# Fitting a nanobody to a loop and helix on a DUF3168 protein

The site posed a mixed chemical problem. A glycine-rich stretch offered exposed backbone and an aspartate, polar groups that give up water at a cost unless a partner replaces it. Beside it lay a helix on which nonpolar side chains were interspersed with acidic ones. The target was a DUF3168 domain-containing protein from Halomonadaceae, and the binder was a nanobody.

Target sequence: MLNLLNTVKGHLDQGGLFDGWSVVFYRWYDDDTAADAPPTVLIRPDGGGTSDQYGQRPDVVIAAMGAVNDPVTPGDLMQAVKLYLLEHFSAPQIVNFEILGDVAGPMMSANGRPVYQLNVRCWTENL

Starting nanobody: EVQLVESGGGLVQAGGSLRLSCVASGITSDDKSQAWYRQPPGNERDWVATIYFAYRNQADSVKGRFTVSRDNAKNTLYLQMNSLEPEDTATYYCWDSSNKIWGQGTLVTVSS

All structures and binding effects described here were computed, and none was measured. Numbering is sequential along each chain and follows no antibody scheme.

In the starting model, binder Ser33 in CDR1 and Ser97 in CDR3 met target Gly15. Binder Tyr37, Trp47, Thr50 and Asn57 gathered around target Asp19, while Tyr52, Phe53 and Tyr55 of CDR2 faced the helix. Each round was compared with the reference, the best design up to that point.

## The glycine-rich stretch and the neighbouring helix

In round 1, mutating serine 33 to leucine and lysine 100 to threonine was predicted to make binding much weaker. Binder Ser33 had hydrogen-bonded to the backbone of target Gly15, while Lys100 only grazed target Gln14. The variant could not be placed reliably. A leucine side chain cannot make the serine's bond, but the two effects were not separated.

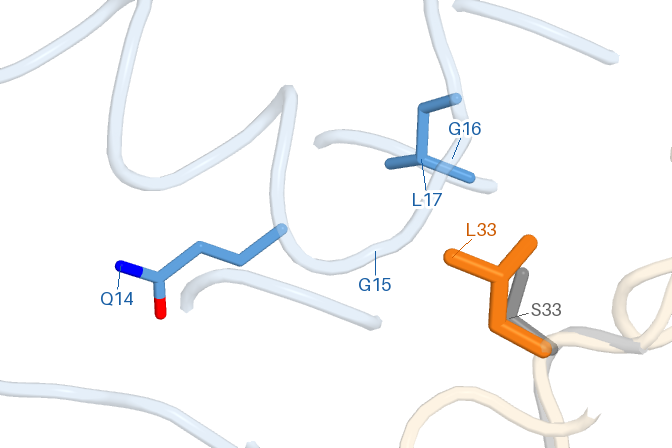
Serine 33 to leucine, overlaid on the earlier pose near target Gln14 to Leu17, with the old side chain gray, the new one orange and target residues blue. In every panel, a dashed line is a polar contact in that particular model; only those that persist from model to model count as bonds in the text.

In round 2, tyrosine 52 to methionine weakened predicted binding. The tyrosine had rested against target Leu17, Ala80 and Tyr84 and hydrogen-bonded to Glu87. Methionine kept only Leu17 and Tyr84, and contact with Ala80 passed from binder Tyr55 to Phe53. The flexible chain apparently gave too little in return for what was lost.

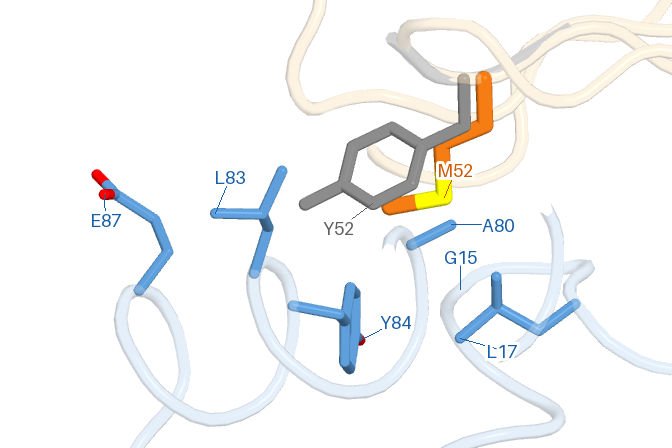
Tyrosine 52 to methionine, with target Leu17, Ala80, Tyr84 and Glu87.

Round 3 combined tyrosine 52 to methionine with tyrosine 55 to asparagine, and a large predicted impairment followed. Binder Tyr55 had hydrogen-bonded to target Trp21 and covered Asp76, Leu77 and Ala80. No dependable binding geometry remained. Since the methionine alone had cost less, removing the ring at 55 probably added to the damage.

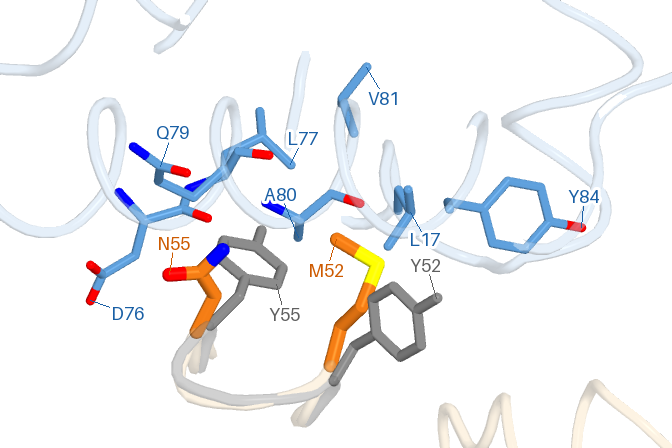
Tyrosine 52 to methionine and tyrosine 55 to asparagine, overlaid on the earlier pose near target Leu17, Leu77 and Ala80.

In round 4, mutating threonine 50 to tyrosine and serine 97 to glutamine was expected to make binding far weaker. Binder Thr50 had hydrogen-bonded to target Asp19, and Ser97 had touched target Gly15. Both replacements were larger, so crowding was plausible, but the modelled complex was too uncertain to show it.

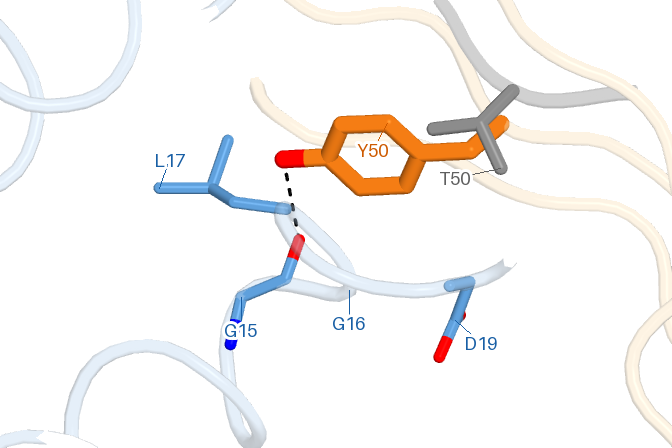
Threonine 50 to tyrosine, with target Gly15, Gly16, Leu17 and Asp19.

In round 5, serine 29 to leucine with phenylalanine 53 to tyrosine greatly weakened computed binding. Binder Ser29 had lacked a steady partner, whereas Phe53 had leaned on target Leu83. An added hydroxyl may be costly against such a nonpolar neighbour, although neither mutation was isolated and the variant's placement was unclear.

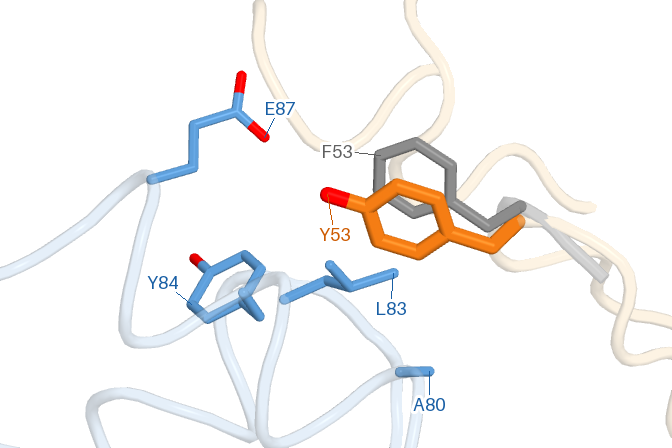
Phenylalanine 53 to tyrosine, overlaid on the earlier pose near target Ala80, Leu83 and Tyr84.

Round 6 changed alanine 54 to histidine and asparagine 57 to leucine, and predicted binding fell sharply. Binder Ala54 had only brushed target Asp76, but Asn57 had hydrogen-bonded to the backbone of target Asp19. Leucine resembles asparagine in size and lacks its amide. That loss might have mattered, though there was no trustworthy pose in which to check.

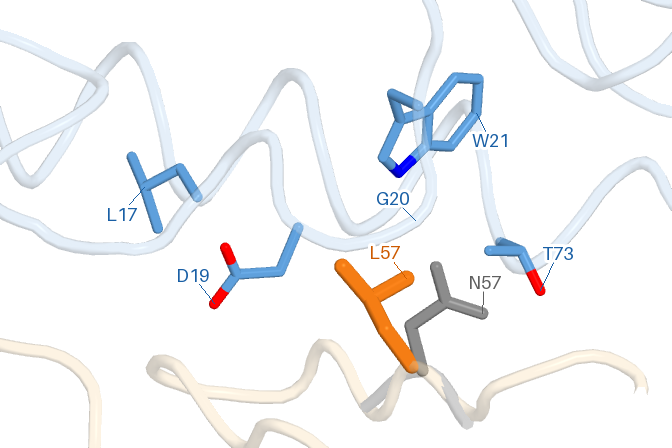
Asparagine 57 to leucine, overlaid on the earlier pose near target Asp19, Gly20 and Trp21.

In round 7, mutating serine 33 to asparagine and arginine 56 to glutamine was predicted to make binding much weaker. Binder Arg56 had scarcely reached target Thr73, and the variant found no convincing fit. Asparagine is polar, but perhaps too long to reproduce the serine's bond to target Gly15. The starting design remained the reference.

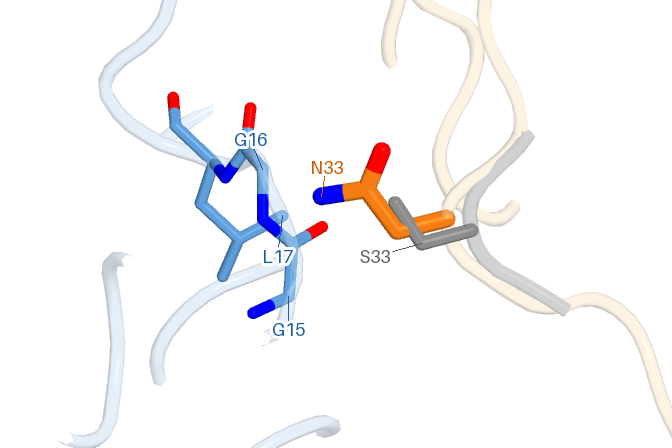
Serine 33 to asparagine, overlaid on the earlier pose near target Gly15, Gly16 and Leu17.

## The helix around target Ala80 and Tyr84

In round 8, tyrosine 52 to valine improved predicted binding. Valine touched only target Leu17, giving up Ala80, Tyr84 and the hydrogen bond to Glu87. However, binder Phe53 now reached both Ala80 and Tyr84 on the target, and binder Thr50 settled against target Asp19.

A short, branched side chain probably left room for the neighbouring ring to lie across the helix, which the longer methionine had allowed only in part. A residue could thus lose contacts while the interface as a whole benefited. Val52 was carried forward in the new reference.

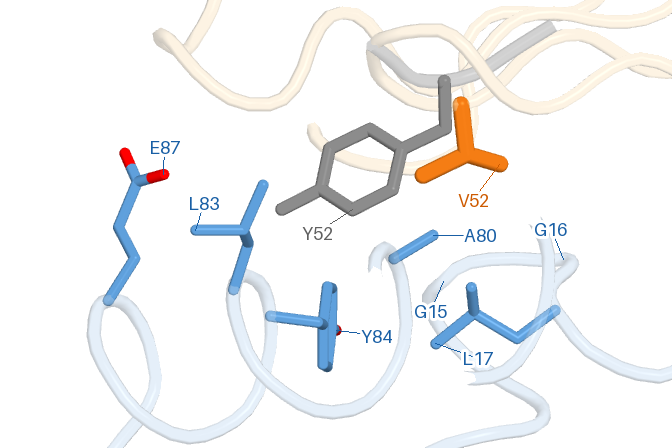
Tyrosine 52 to valine, with target Leu17, Ala80, Tyr84 and Glu87.

Round 9 changed phenylalanine 53 to arginine, and the predicted result was impaired binding. Arginine formed a salt bridge with target Glu87 but abandoned the ring's contacts with Ala80, Leu83 and Tyr84. Binder Asp31 also lost its hydrogen bond to target His88. The charge pair, which must compete with water, apparently did not repay these losses.

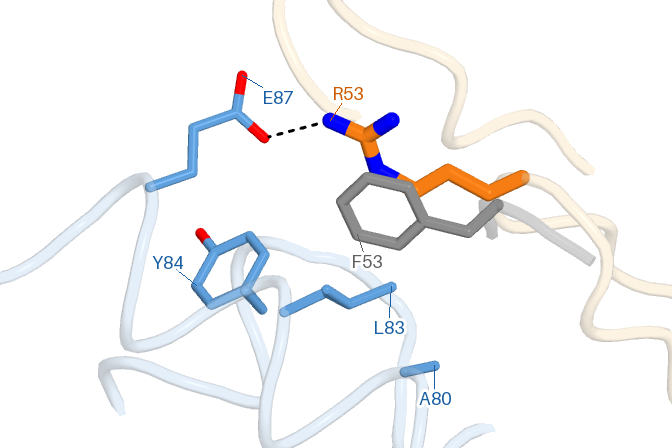
Phenylalanine 53 to arginine, with target Ala80, Leu83, Tyr84 and Glu87.

## Backbone and carboxylate from target Gly15 to Asp19

In round 10, mutating threonine 50 to glutamine was expected to make binding far weaker. Threonine had fitted against target Gly16 and Asp19 while hydrogen-bonding to the latter. Glutamine bonded to the backbone of both but lost the close packing. This suggested that a compact hydroxyl-bearing residue suited the spot better than a long, flexible amide.

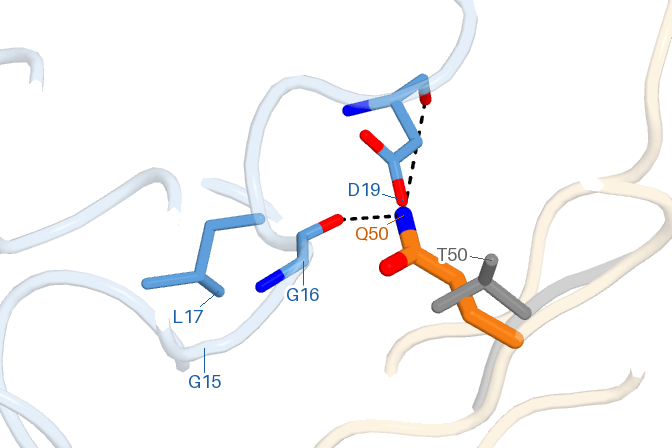
Threonine 50 to glutamine, with target Gly16 and Asp19.

In round 11, serine 33 to valine greatly weakened modelled binding. Valine lay against target Gly15 and Gly16 but had no hydroxyl for the Gly15 backbone, and binder Asn57 lost its bond to target Asp19. Covering a polar backbone group without supplying a partner may have contributed to the penalty.

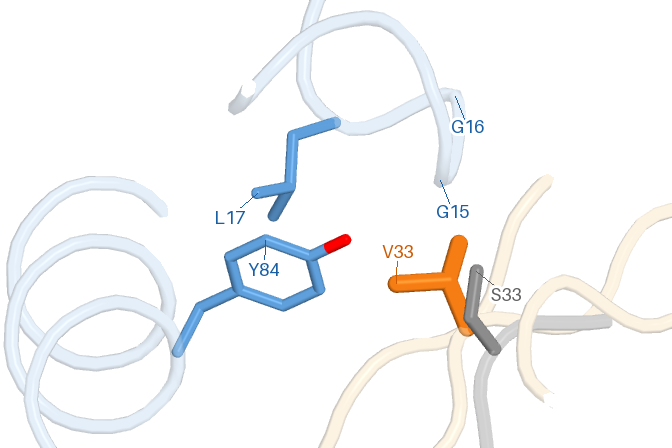
Serine 33 to valine, with target Gly15, Gly16 and Leu17.

Round 12 changed serine 33 to threonine, and a large predicted impairment followed. Threonine kept the bond to the backbone of target Gly15 and added packing there, while binder Ser97 gained a bond to the backbone of target Gln14. These contacts did not explain the loss. Keeping a hydroxyl at 33 was evidently not sufficient.

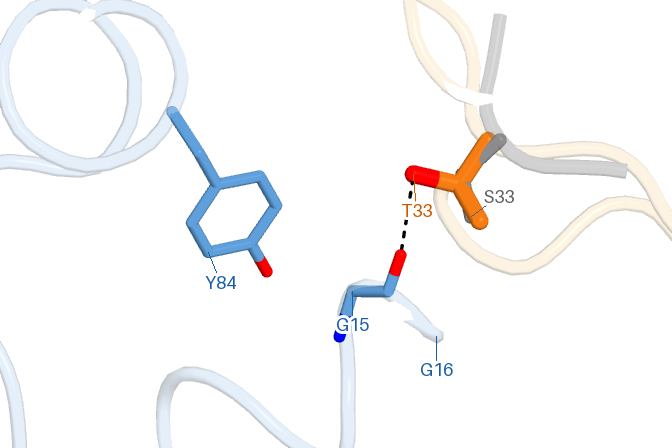
Serine 33 to threonine, with target Gly15, Gly16 and Tyr84.

## Along the helix from target Thr73 toward His88

In round 13, mutating aspartate 30 to histidine and tyrosine 55 to phenylalanine was predicted to make binding much weaker. The first mutation removed a negative charge near target Glu87 and left no steady contact. The second kept the ring's helix contacts and added target Thr73, but lost the bond to Trp21.

Binder Lys32 gained a hydrogen bond to target Tyr84, and binder Ser33 gained a backbone bond with target Gly15 and contact with Gly16. The missing tyrosine hydroxyl was a plausible cause of the decline, though His30 could not be excluded.

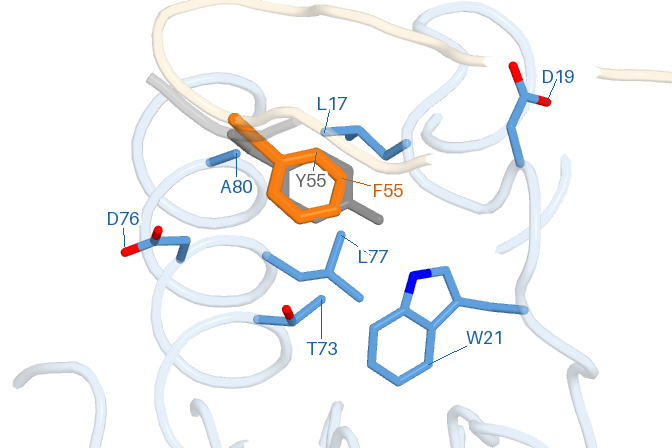
Tyrosine 55 to phenylalanine, with target Trp21, Thr73, Asp76, Leu77 and Ala80.

In round 14, serine 33 to alanine with phenylalanine 53 to leucine severely weakened computed binding. Alanine lacked the hydroxyl, although it bonded to target Gly15 through its own backbone and touched Gly16. Leucine held target Leu83 but lost Ala80 and Tyr84, with binder Lys32 now touching the latter. Either smaller side chain could have been responsible.

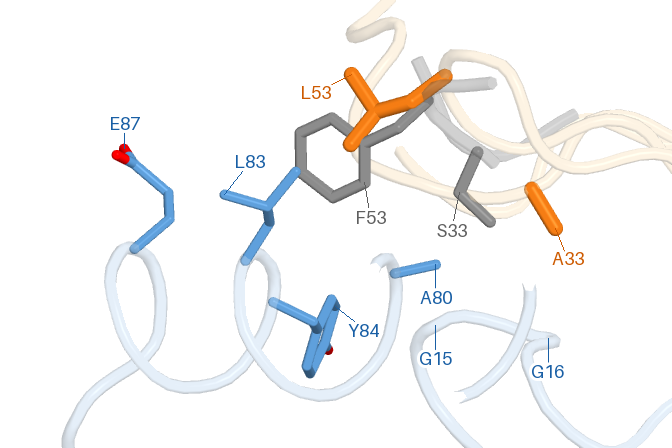
Phenylalanine 53 to leucine and serine 33 to alanine, with target Gly15, Gly16, Leu83 and Tyr84.

Round 15 changed aspartate 30 to asparagine and tyrosine 55 to asparagine, and predicted binding dropped steeply. The variant had no well-defined position on the target. Neutralising binder Asp30 should have eased repulsion from target Glu87, so the likelier cost was the loss of the tyrosine that had bridged target Trp21 and the helix.

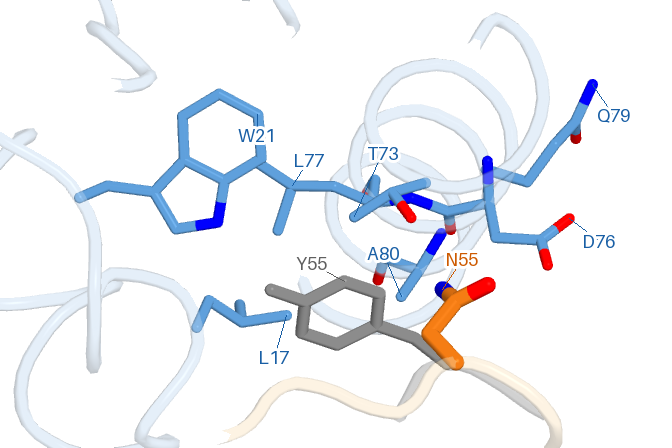
Tyrosine 55 to asparagine, overlaid on the earlier pose near target Trp21, Asp76, Leu77 and Ala80.

In round 16, mutating aspartate 31 to methionine and phenylalanine 53 to isoleucine was expected to make binding weaker. Methionine lost the aspartate's bond to target His88, and isoleucine reached only target Leu83. Binder Lys32 gained a salt bridge to target Glu87, and binder Ser97 a bond to the backbone of target Gln14, without making up the difference. Like leucine, isoleucine seemed unable to span the patch covered by a flat ring.

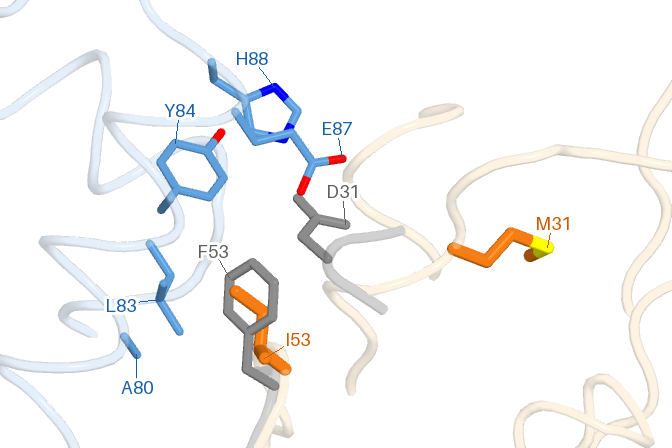
Phenylalanine 53 to isoleucine and aspartate 31 to methionine, with target Leu83, Tyr84, Glu87 and His88.

## Where CDR3 meets the glycines

In round 17, serine 33 to leucine with serine 97 to histidine greatly weakened predicted binding. Both serines had contacted target Gly15, and no reliable arrangement emerged for their replacements. Every earlier variant at 33 had fared poorly, so the leucine was suspect and little could be inferred about the histidine. The Val52 design remained the reference.

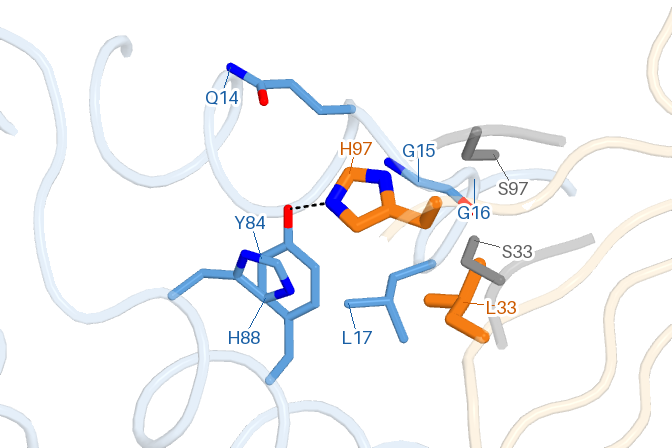
Serine 97 to histidine and serine 33 to leucine, with target Gln14, Gly15 and Gly16.

Round 18 changed serine 97 to tyrosine and serine 98 to asparagine, and predicted binding was enhanced. Where binder Ser97 had touched only target Gly15, tyrosine extended across Gln14, Gly15 and Gly16 and hydrogen-bonded to Asp19. Binder position 98 went from no steady contact to a faint one with target His88.

Glycines leave the backbone accessible to a flat ring, and a phenolic hydroxyl is a good donor to a carboxylate. The contacts therefore pointed toward the tyrosine, although it was never tested alone. Both mutations were kept.

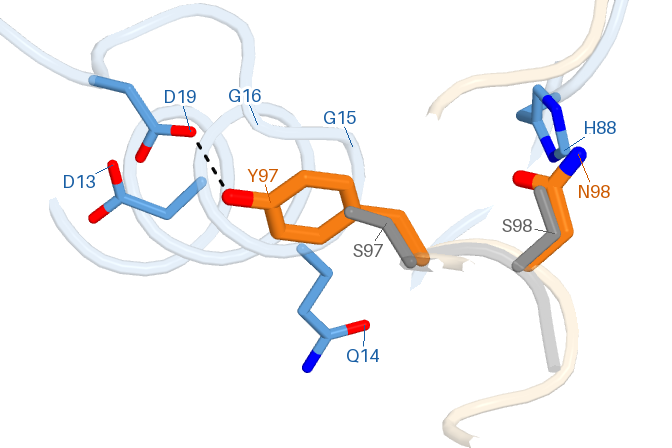
Serine 97 to tyrosine and serine 98 to asparagine, with target Gln14, Gly15, Gly16, Asp19 and His88.

## The whole interface

The best design carried tyrosine 52 to valine, serine 97 to tyrosine and serine 98 to asparagine. It was predicted to bind far better than the starting nanobody, and its interface was modelled with confidence.

Final nanobody: EVQLVESGGGLVQAGGSLRLSCVASGITSDDKSQAWYRQPPGNERDWVATIVFAYRNQADSVKGRFTVSRDNAKNTLYLQMNSLEPEDTATYYCWDYNNKIWGQGTLVTVSS

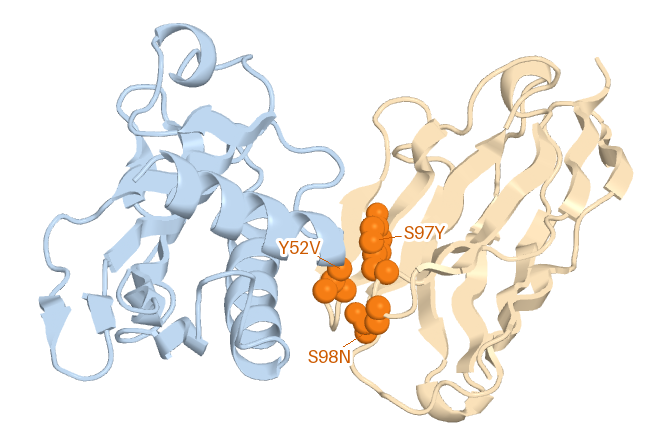
The final complex, with the target pale blue, the binder pale orange and side chains that differ from the start as orange spheres.

Along the target's glycine-rich stretch, the predictions favored small, precisely placed polar side chains: binder Ser33 for the Gly15 backbone, Thr50 for Asp19 and Asn57 for the Asp19 backbone. Rings covered the surface alongside them, with binder Trp47 over target Asp19 and Gly20, and binder Tyr97, accompanied by Asn98, lying across target Gln14 to Gly16 and bonding to Asp19.

On the helix side, they favored a compact binder Val52 against target Leu17, next to two aromatic residues. Binder Phe53 spanned target Ala80, Leu83 and Tyr84, while binder Tyr55 covered target Asp76, Leu77 and Ala80 and bonded to Trp21.

The clearest things to avoid were enlarging binder Ser33 even by a methyl group, glutamine at 50, methionine at 52 and trading the ring at 53 for a salt bridge. Paired mutations also argued, less directly, against aliphatic residues at 53 and against replacing Tyr55 or Asn57. Extra polar contacts elsewhere did not rescue predicted binding when these central positions were disturbed.